# Side-chain edits in a minibinder against a Thermodesulfobacterium helix-turn-helix transcriptional regulator

Target sequence: MSDFKIRFKLFRKKLKLSQKEMAKELGVPFTMISKYECGKIKPGADMLTKIAITYKVNLNWLLLGIGKMFIDTQDIEDNHFEIIDNSNFDEASLILEELLRAPITKEFVLKLIKAKRGDKKALTDIQKMIRGLEMIFE

Starting binder sequence: SDLDDYFDYLTIRFILAQTRIAMRQTRRRIERYARRGAPRQTRRARRAYRRLRRFERQLEAML

Predicted starting complex, target first:
Amino acid sequence: MSDFKIRFKLFRKKLKLSQKEMAKELGVPFTMISKYECGKIKPGADMLTKIAITYKVNLNWLLLGIGKMFIDTQDIEDNHFEIIDNSNFDEASLILEELLRAPITKEFVLKLIKAKRGDKKALTDIQKMIRGLEMIFE
Amino acid sequence: SDLDDYFDYLTIRFILAQTRIAMRQTRRRIERYARRGAPRQTRRARRAYRRLRRFERQLEAML
């Protein structure tokens, strides 16, 4: 956490960009990157958002040192699978994990609790949810 | 109780439907990777599909 300036420089060098090149890509004065890397200023929320979108840097890593330097791109399955290629990674587990984290799974669990407590509408709702999902594949 | 069994039944059906959605998505990925000539990604997606199908059979056996 104390070393934001060090992690910022490390991420820029990993991208093989000079300070001037990065400033041009971000649309800022060329000395702005130097100021971030020497600790004179920190990027505000709008700039951090632009940095994360532009370079796919993990802001938890950049700001806190937690996790990987870059976030995985989830656009188009190809980029996801190519970037996250390690020996312990299982595509089926990723797909199932994403489906179980989906809002519909949270909704099902909340309605199931209500139905177990006697809520008849909640019971009807989960029956409809199940039938709707099943009909997708008939 | 019978009511608990019914709620377990509904839960298994929900997870089974979600597993089948994942299998369809994985099958579409297998087809795309095969069209692109990406054999490593194709093999990984086929392996993922087989694991999902094994899970599907386990859930079906619980119904």

The site on the target, a helix-turn-helix transcriptional regulator from Thermodesulfobacterium, was almost entirely helical. Helix 1 of the 63-residue binder lay along a largely hydrophobic surface that included target F108, L112, I126, I130, L133 and F137, while helix 2 met target E91, A92 and L96. All structures and binding outcomes described here were computed predictions, with no experimental measurement behind them. Every edit was made to the binder, and each design was built from and compared with the best design so far.

## 1. A48->F

The helix 2 edit A48->F left predicted binding about the same and was not kept. Alanine had rested against target E91 and A92, whereas phenylalanine only grazed target E98. The binder shifted, moving its L52 from target A92 to I95 and bringing its R51 and R54 to target E91. The larger side chain apparently rearranged the interface without net benefit.

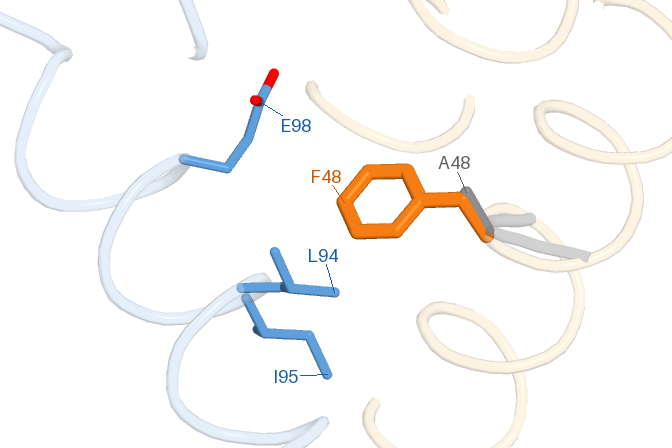
A48->F near target L94, I95 and E98, with the old side chain in gray, the new one in orange and target residues in blue. Dashes in these pictures mark polar contacts in a single prediction; the text follows the consensus of the predictions, so the two can differ.

## 2. R13->Q and R29->W

With R13->Q and R29->W in helix 1, the design was predicted to bind worse than the starting binder. Binder R13 had lain against target I130 and formed a salt bridge with E134, although it was also near the target's positive R131. Binder R29 had only brushed target I95. The variant could not be placed reliably, so either the lost charge pair or the bulky tryptophan might have been responsible.

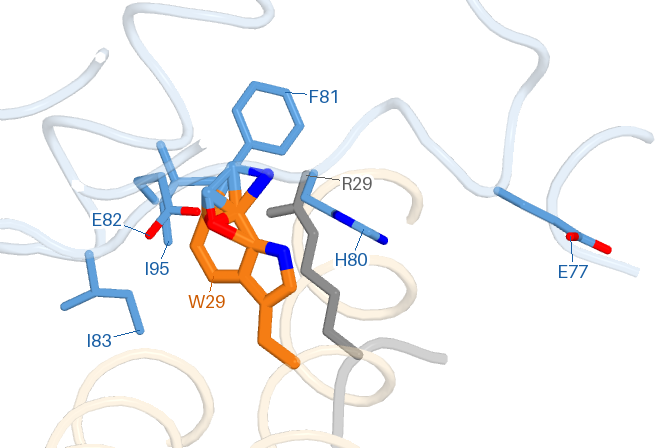
R29->W with target E77, H80, F81, E82, I83 and I95.

## 3. R24->M and R51->H

Combining R24->M in helix 1 with R51->H in helix 2 made little difference by the score, and neither was retained. Methionine preserved contact with target F137 but gave up arginine's packing and backbone hydrogen bond with target I136. Histidine scarcely reached target A92, which binder R51 had contacted. In the shifted pose binder L52 gained target I95, perhaps offsetting small losses.

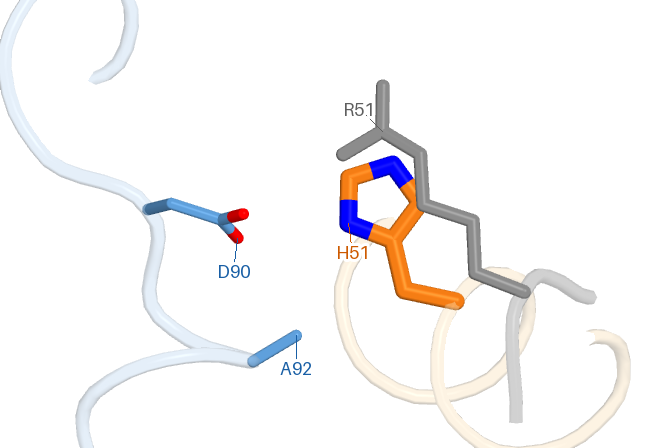
R51->H beside target D90 and A92.

## 4. F14->L and A17->Y

The helix 1 pair F14->L and A17->Y came out behind in the prediction. Binder F14 had nestled among target I104, T105, F108, I130 and L133, and binder A17, a turn away, had also touched L133. No dependable pose emerged for the variant. Leucine may have underfilled the hydrophobic pocket, or tyrosine may have crowded a space suited to alanine.

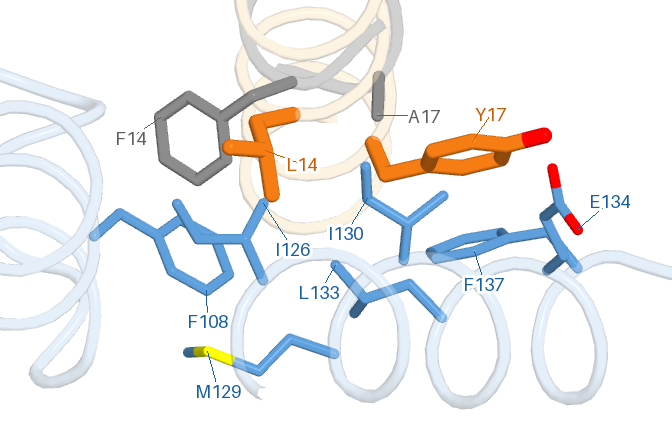
F14->L and A17->Y among target residues including F108, I130, L133 and F137.

## 5. F7->L and R32->V

A design carrying F7->L and R32->V, both in helix 1, was predicted to bind about as well as the starting binder, which remained the best design so far. Leucine met the same target residues as phenylalanine, L112, A115 and K116, and a shift brought binder Y6 against target L123. Binder position 32 had no persistent contact before or after. An aromatic ring therefore seemed dispensable at position 7.

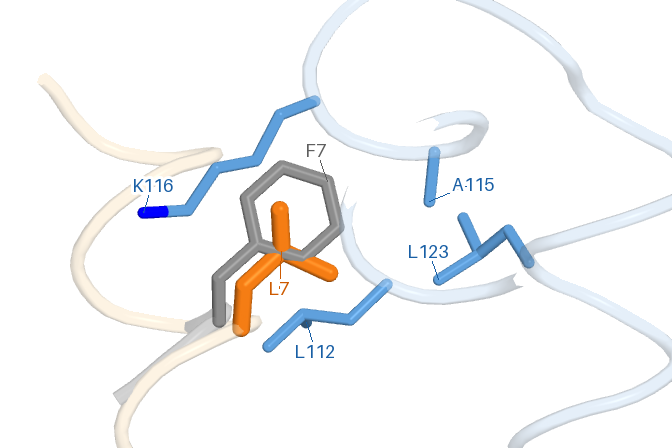
F7->L with target L112, A115, K116 and L123.

## 6. F14->Y and Y33->F

Together, the helix 1 edits F14->Y and Y33->F were expected to reduce affinity. Binder Y33 had made no stable contact, whereas F14 had occupied the pocket around target F108 and I130. Burying a hydroxyl without a hydrogen-bond partner is costly, which made position 14 the likelier cause, but the variant's placement was too uncertain to confirm this.

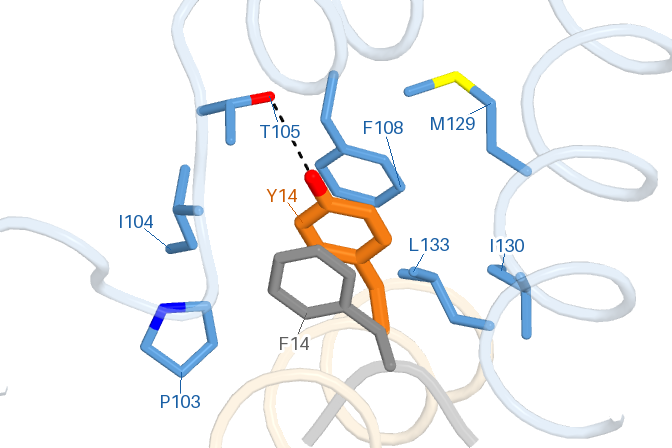
F14->Y among target residues including I104, T105, F108, I130 and L133.

## 7. R29->K and R32->G

Predicted binding was essentially unchanged by R29->K and R32->G in helix 1, and both were dropped. Lysine lost arginine's glancing contact with target I95, position 32 still had no lasting partner, and binder A22 settled against target L99. Neither arginine appeared to contribute much in this pose.

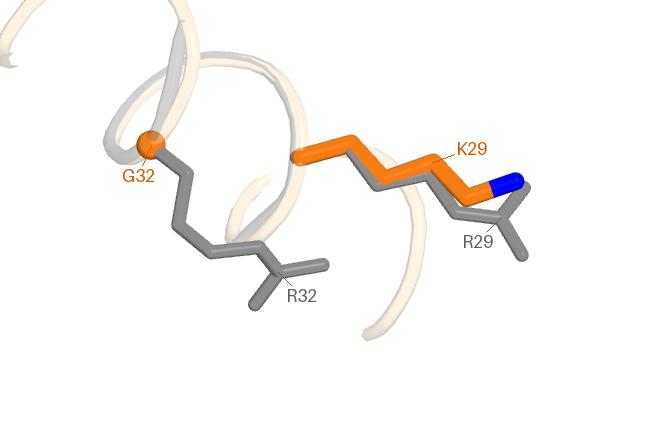
R29->K and R32->G, with the old binder overlaid on the new pose and no target residue near enough to draw.

## 8. F14->T and Q41->N

The design with F14->T in helix 1 and Q41->N in helix 2 was inferior by the score. Its binding mode was unresolved. Binder Q41 had not engaged the target consistently, so suspicion again fell on position 14, where a small, polar threonine could hardly span the pocket from target I104 to L133 as phenylalanine had.

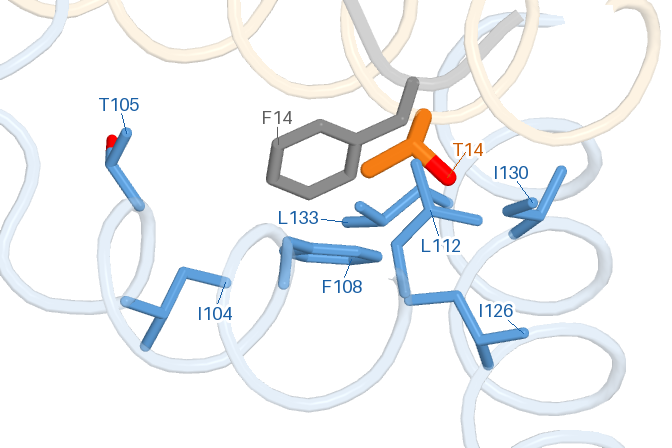
F14->T with surrounding target residues, including I104, F108, I130 and L133.

## 9. A22->R

The single helix 1 edit A22->R was predicted to bind far better and gave the new best design so far. Alanine had only skimmed target I95 and L99, while arginine packed against target F81 and L99. As the pose shifted, binder L10, I15 and Q18 gained contacts with target Q127, L96 and L99, respectively. Binder A48 left target E91, and binder L52 left target A92.

Arginine has a long aliphatic stem as well as a charge. Its reach probably let it fill space that alanine had left open and helped seat the helix more fully.

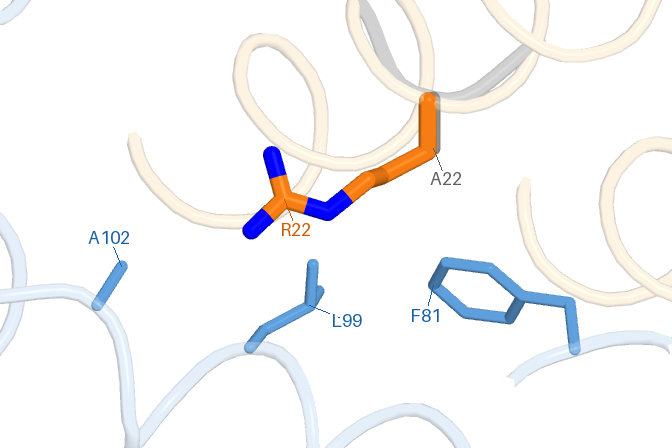
A22->R with target F81, L99 and A102, the old binder overlaid on the new pose.

## 10. L10->S

Introducing L10->S into helix 1 put the design far behind its R22-bearing parent in the prediction. Leucine had sat against target I126, Q127 and I130, and with serine no reliable pose was found. Because this edit stood alone, the loss belonged to position 10, most plausibly because a short polar side chain could not cover the target's isoleucines.

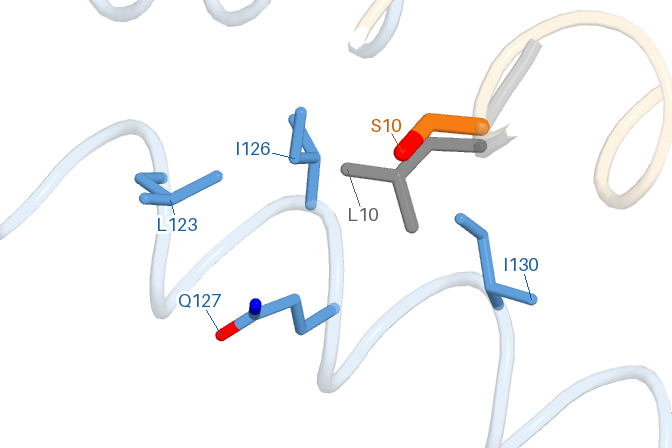
L10->S overlaid on the earlier pose, with target L123, I126, Q127 and I130.

## 11. F7->I and R51->K

F7->I in helix 1 and R51->K in helix 2 were together expected to reduce affinity greatly. Isoleucine still contacted target L112, A115 and K116. Binder R51 had formed salt bridges with target D85 and E91 and a hydrogen bond to the D85 backbone, whereas lysine merely lay against E91. The pose moved, binder R29 lost its salt bridge with target D78, and binder Y6 gained target L123. The lost polar contacts or isoleucine's branching close to the backbone might have mattered, but their effects could not be separated.

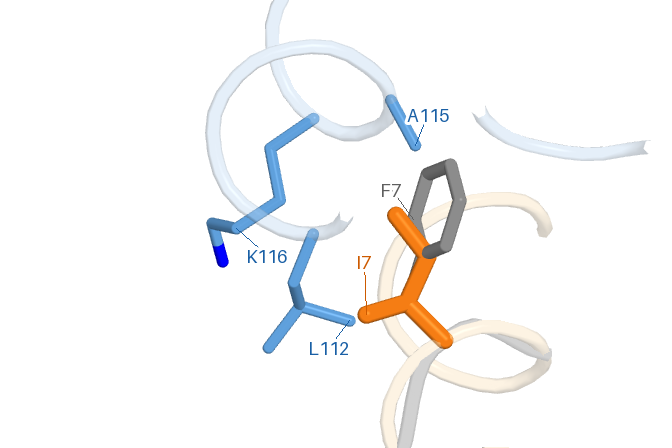
F7->I with target L112, A115 and K116, the old binder overlaid on the new pose.

## 12. F14->Y and A17->E

Pairing F14->Y with A17->E in helix 1 gave a design far inferior by the score. It could not be positioned with confidence. Both original side chains had touched target L133, and both replacements would bring polar groups to that hydrophobic surface. Glutamate might also have been repelled by target E134, although neither edit was tested alone.

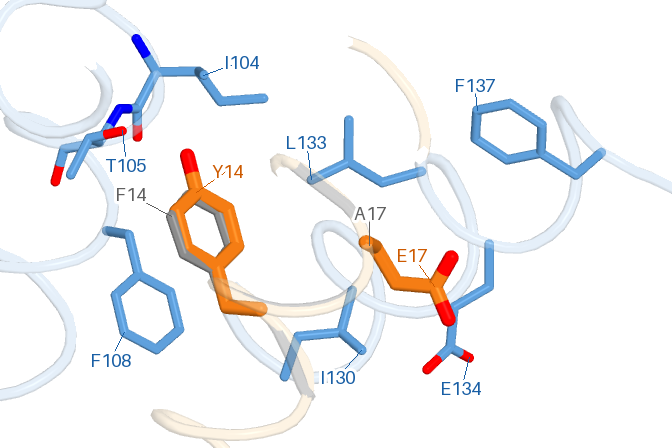
F14->Y and A17->E overlaid on the earlier pose, near target residues including F108, L133 and E134.

## 13. I21->R and R36->Q

After the helix 1 edits I21->R and R36->Q, the design was predicted to bind worse. Isoleucine had fitted against target L133, I136 and F137, but arginine hardly reached L133. Binder position 36 had no steady partner in either form. Elsewhere, binder L10, R20 and R24 lost interactions with target Q127, F137 and the I136 backbone, respectively, while binder R51 gained a hydrogen bond to the target F81 backbone. Lost hydrophobic packing at position 21 was the simplest explanation.

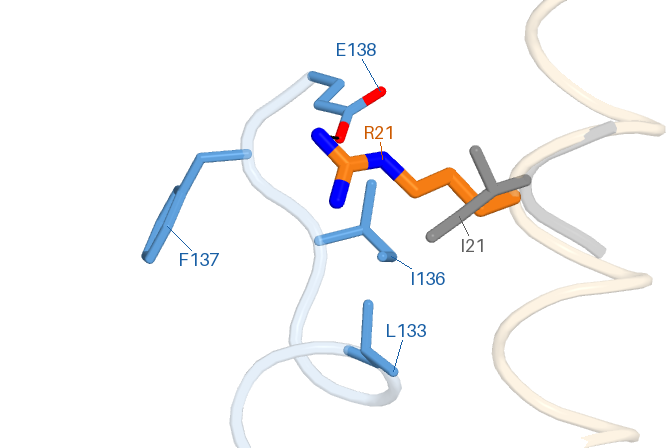
I21->R beside target L133, I136, F137 and E138.

## 14. F7->Y

On its own, F7->Y in helix 1 came out behind in the prediction. Tyrosine retained the contacts with target L112, A115 and K116 and added a hydrogen bond to the A115 backbone, while distant binder R29 stopped packing against target D78. These contacts did not clearly explain the result, but an extra hydrogen bond was evidently no guarantee of improvement.

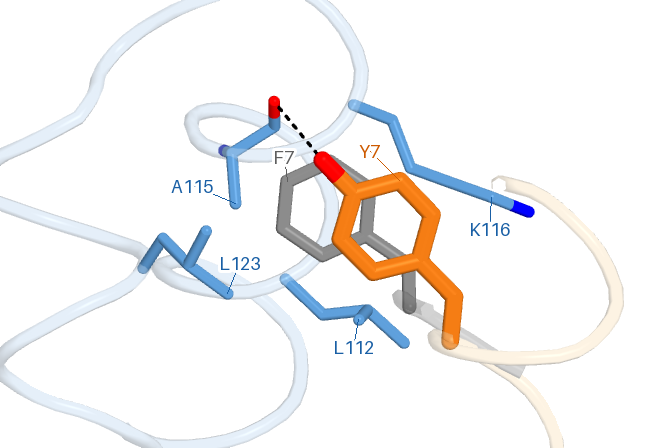
F7->Y with target L112, A115, K116 and L123.

## 15. R24->H and R36->Y

The helix 1 combination R24->H and R36->Y was superior by the score, and both edits were carried forward with R22. Histidine stayed against target F137 without arginine's hydrogen bond to the I136 backbone. Tyrosine gave the previously unengaged position 36 a hydrophobic partner in target I53, and binder Q41 gained a hydrogen bond to the target T54 backbone. This new patch may have supplied the benefit, though neither edit was isolated.

Binder L10 and R20 lost target Q127 and F137, respectively. These losses and that of the I136 hydrogen bond had also occurred in design 13, which strengthened the case against I21->R there.

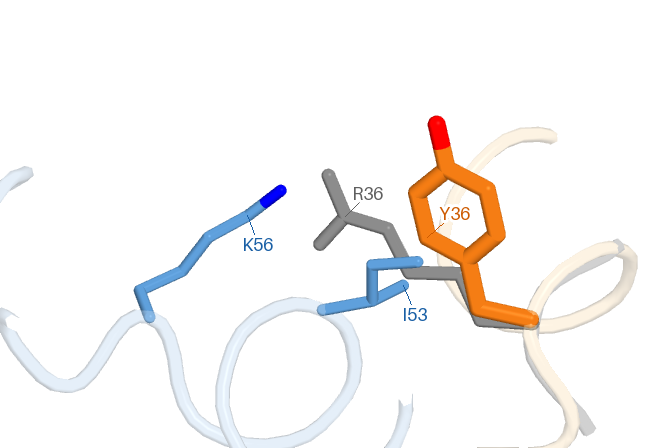
R36->Y with target I53 and K56, the old binder overlaid on the new pose.

## 16. A48->K and R51->A

In helix 2, A48->K with R51->A was expected to enhance affinity, and this became the best design so far. Binder A48 had contacted only target F81. Lysine kept that contact, reached target D78 and formed salt bridges with target E77 and E98. Alanine at position 51 surrendered arginine's salt bridges with target D85 and E91 and its hydrogen bond to the F81 backbone, but sat against F81 and E91. Binder L10 regained target Q127, and binder F14 added target M129. The pair in effect moved a positive charge by one helical turn, possibly to a better place on this acidic surface.

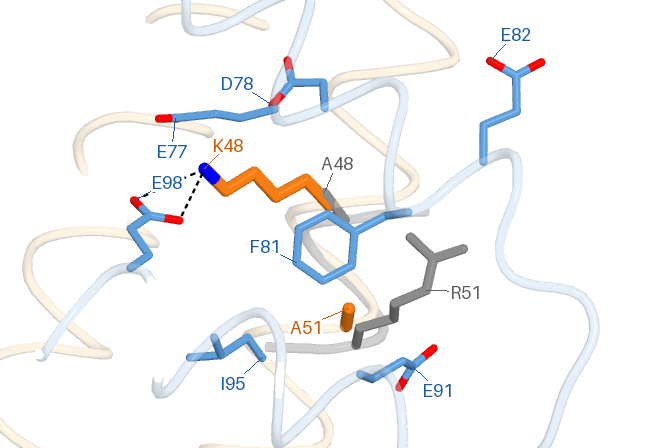
A48->K and R51->A among target residues including E77, D78, F81, E91 and E98.

## 17. F7->G and A45->S

The prediction placed F7->G in helix 1 with A45->S in helix 2 behind design 16. Glycine left only marginal contact with target L112, where phenylalanine had covered L112, A115 and K116. Serine turned a faint contact with target D78 into a hydrogen bond. Binder L3, Y6 and R47 gained target K116, L123 and D85, respectively, while binder L10 lost target Q127. The gains probably failed to offset the emptied hydrophobic patch, and glycine may also have loosened the helix.

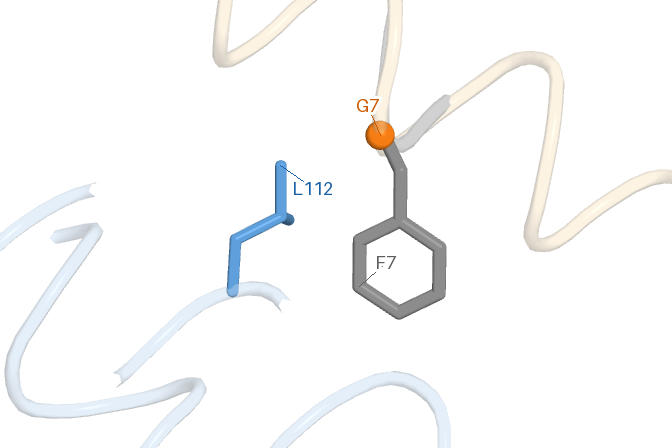
F7->G beside target L112, the old binder overlaid on the new pose.

## 18. R54->A

The helix 2 edit R54->A was roughly level with design 16 by the score and was not adopted. Arginine's salt bridge with target E91 disappeared, and alanine found no consistent partner. The pose shifted, separating binder L10 from target Q127 and binder I21 from target I136. The salt bridge thus appeared to add little.

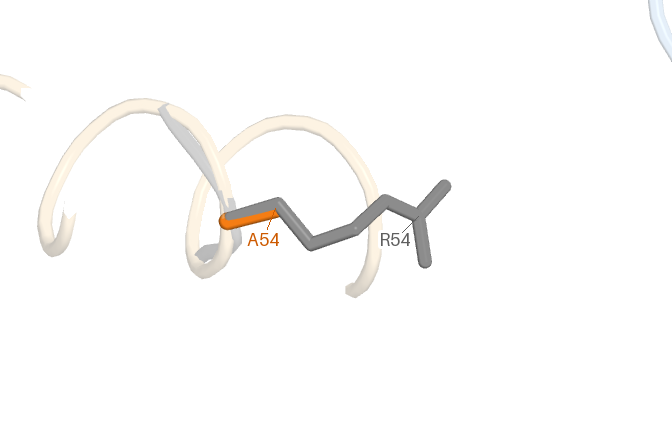
R54->A, with the old binder overlaid on the new pose and no target residue near enough to draw.

## The final design and what the predictions favored

Design 16 was the best overall. It carried A22->R, R24->H, R36->Y, A48->K and R51->A, had a confidently modelled interface, and was predicted to bind far better than the starting binder.

Final binder sequence: SDLDDYFDYLTIRFILAQTRIRMHQTRRRIERYARYGAPRQTRRARRKYRALRRFERQLEAML

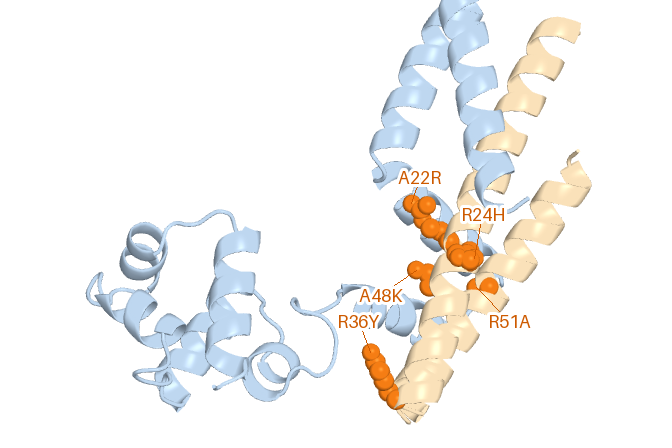
The whole final complex, with the target in pale blue, the binder in pale orange and side chains that differ from the start as orange spheres.

The predictions favored a hydrophobic stripe along binder helix 1: F7 against target L112 and A115, L10 against target I126 and I130, F14 in the pocket around target F108, and I21 against target L133, I136 and F137. Position 7 tolerated leucine in a paired edit, whereas designs with isoleucine, tyrosine or glycine there fell behind. So did every design that replaced binder F14 or enlarged A17, although each contained a second edit.

Beside that stripe, the predictions favored reach and well-placed positive charge. Arginine at binder position 22 gave the only large gain and, in the final model, lay against target L99 while pairing with target E98. Binder K48 with a small A51 suited the acidic surface around target F81, and H24 with Y36 was likewise favored as a pair, while the charge at binder position 54 was dispensable. The changes to avoid were chiefly those that shrank the large hydrophobic side chains of helix 1 or put polar or charged groups among them.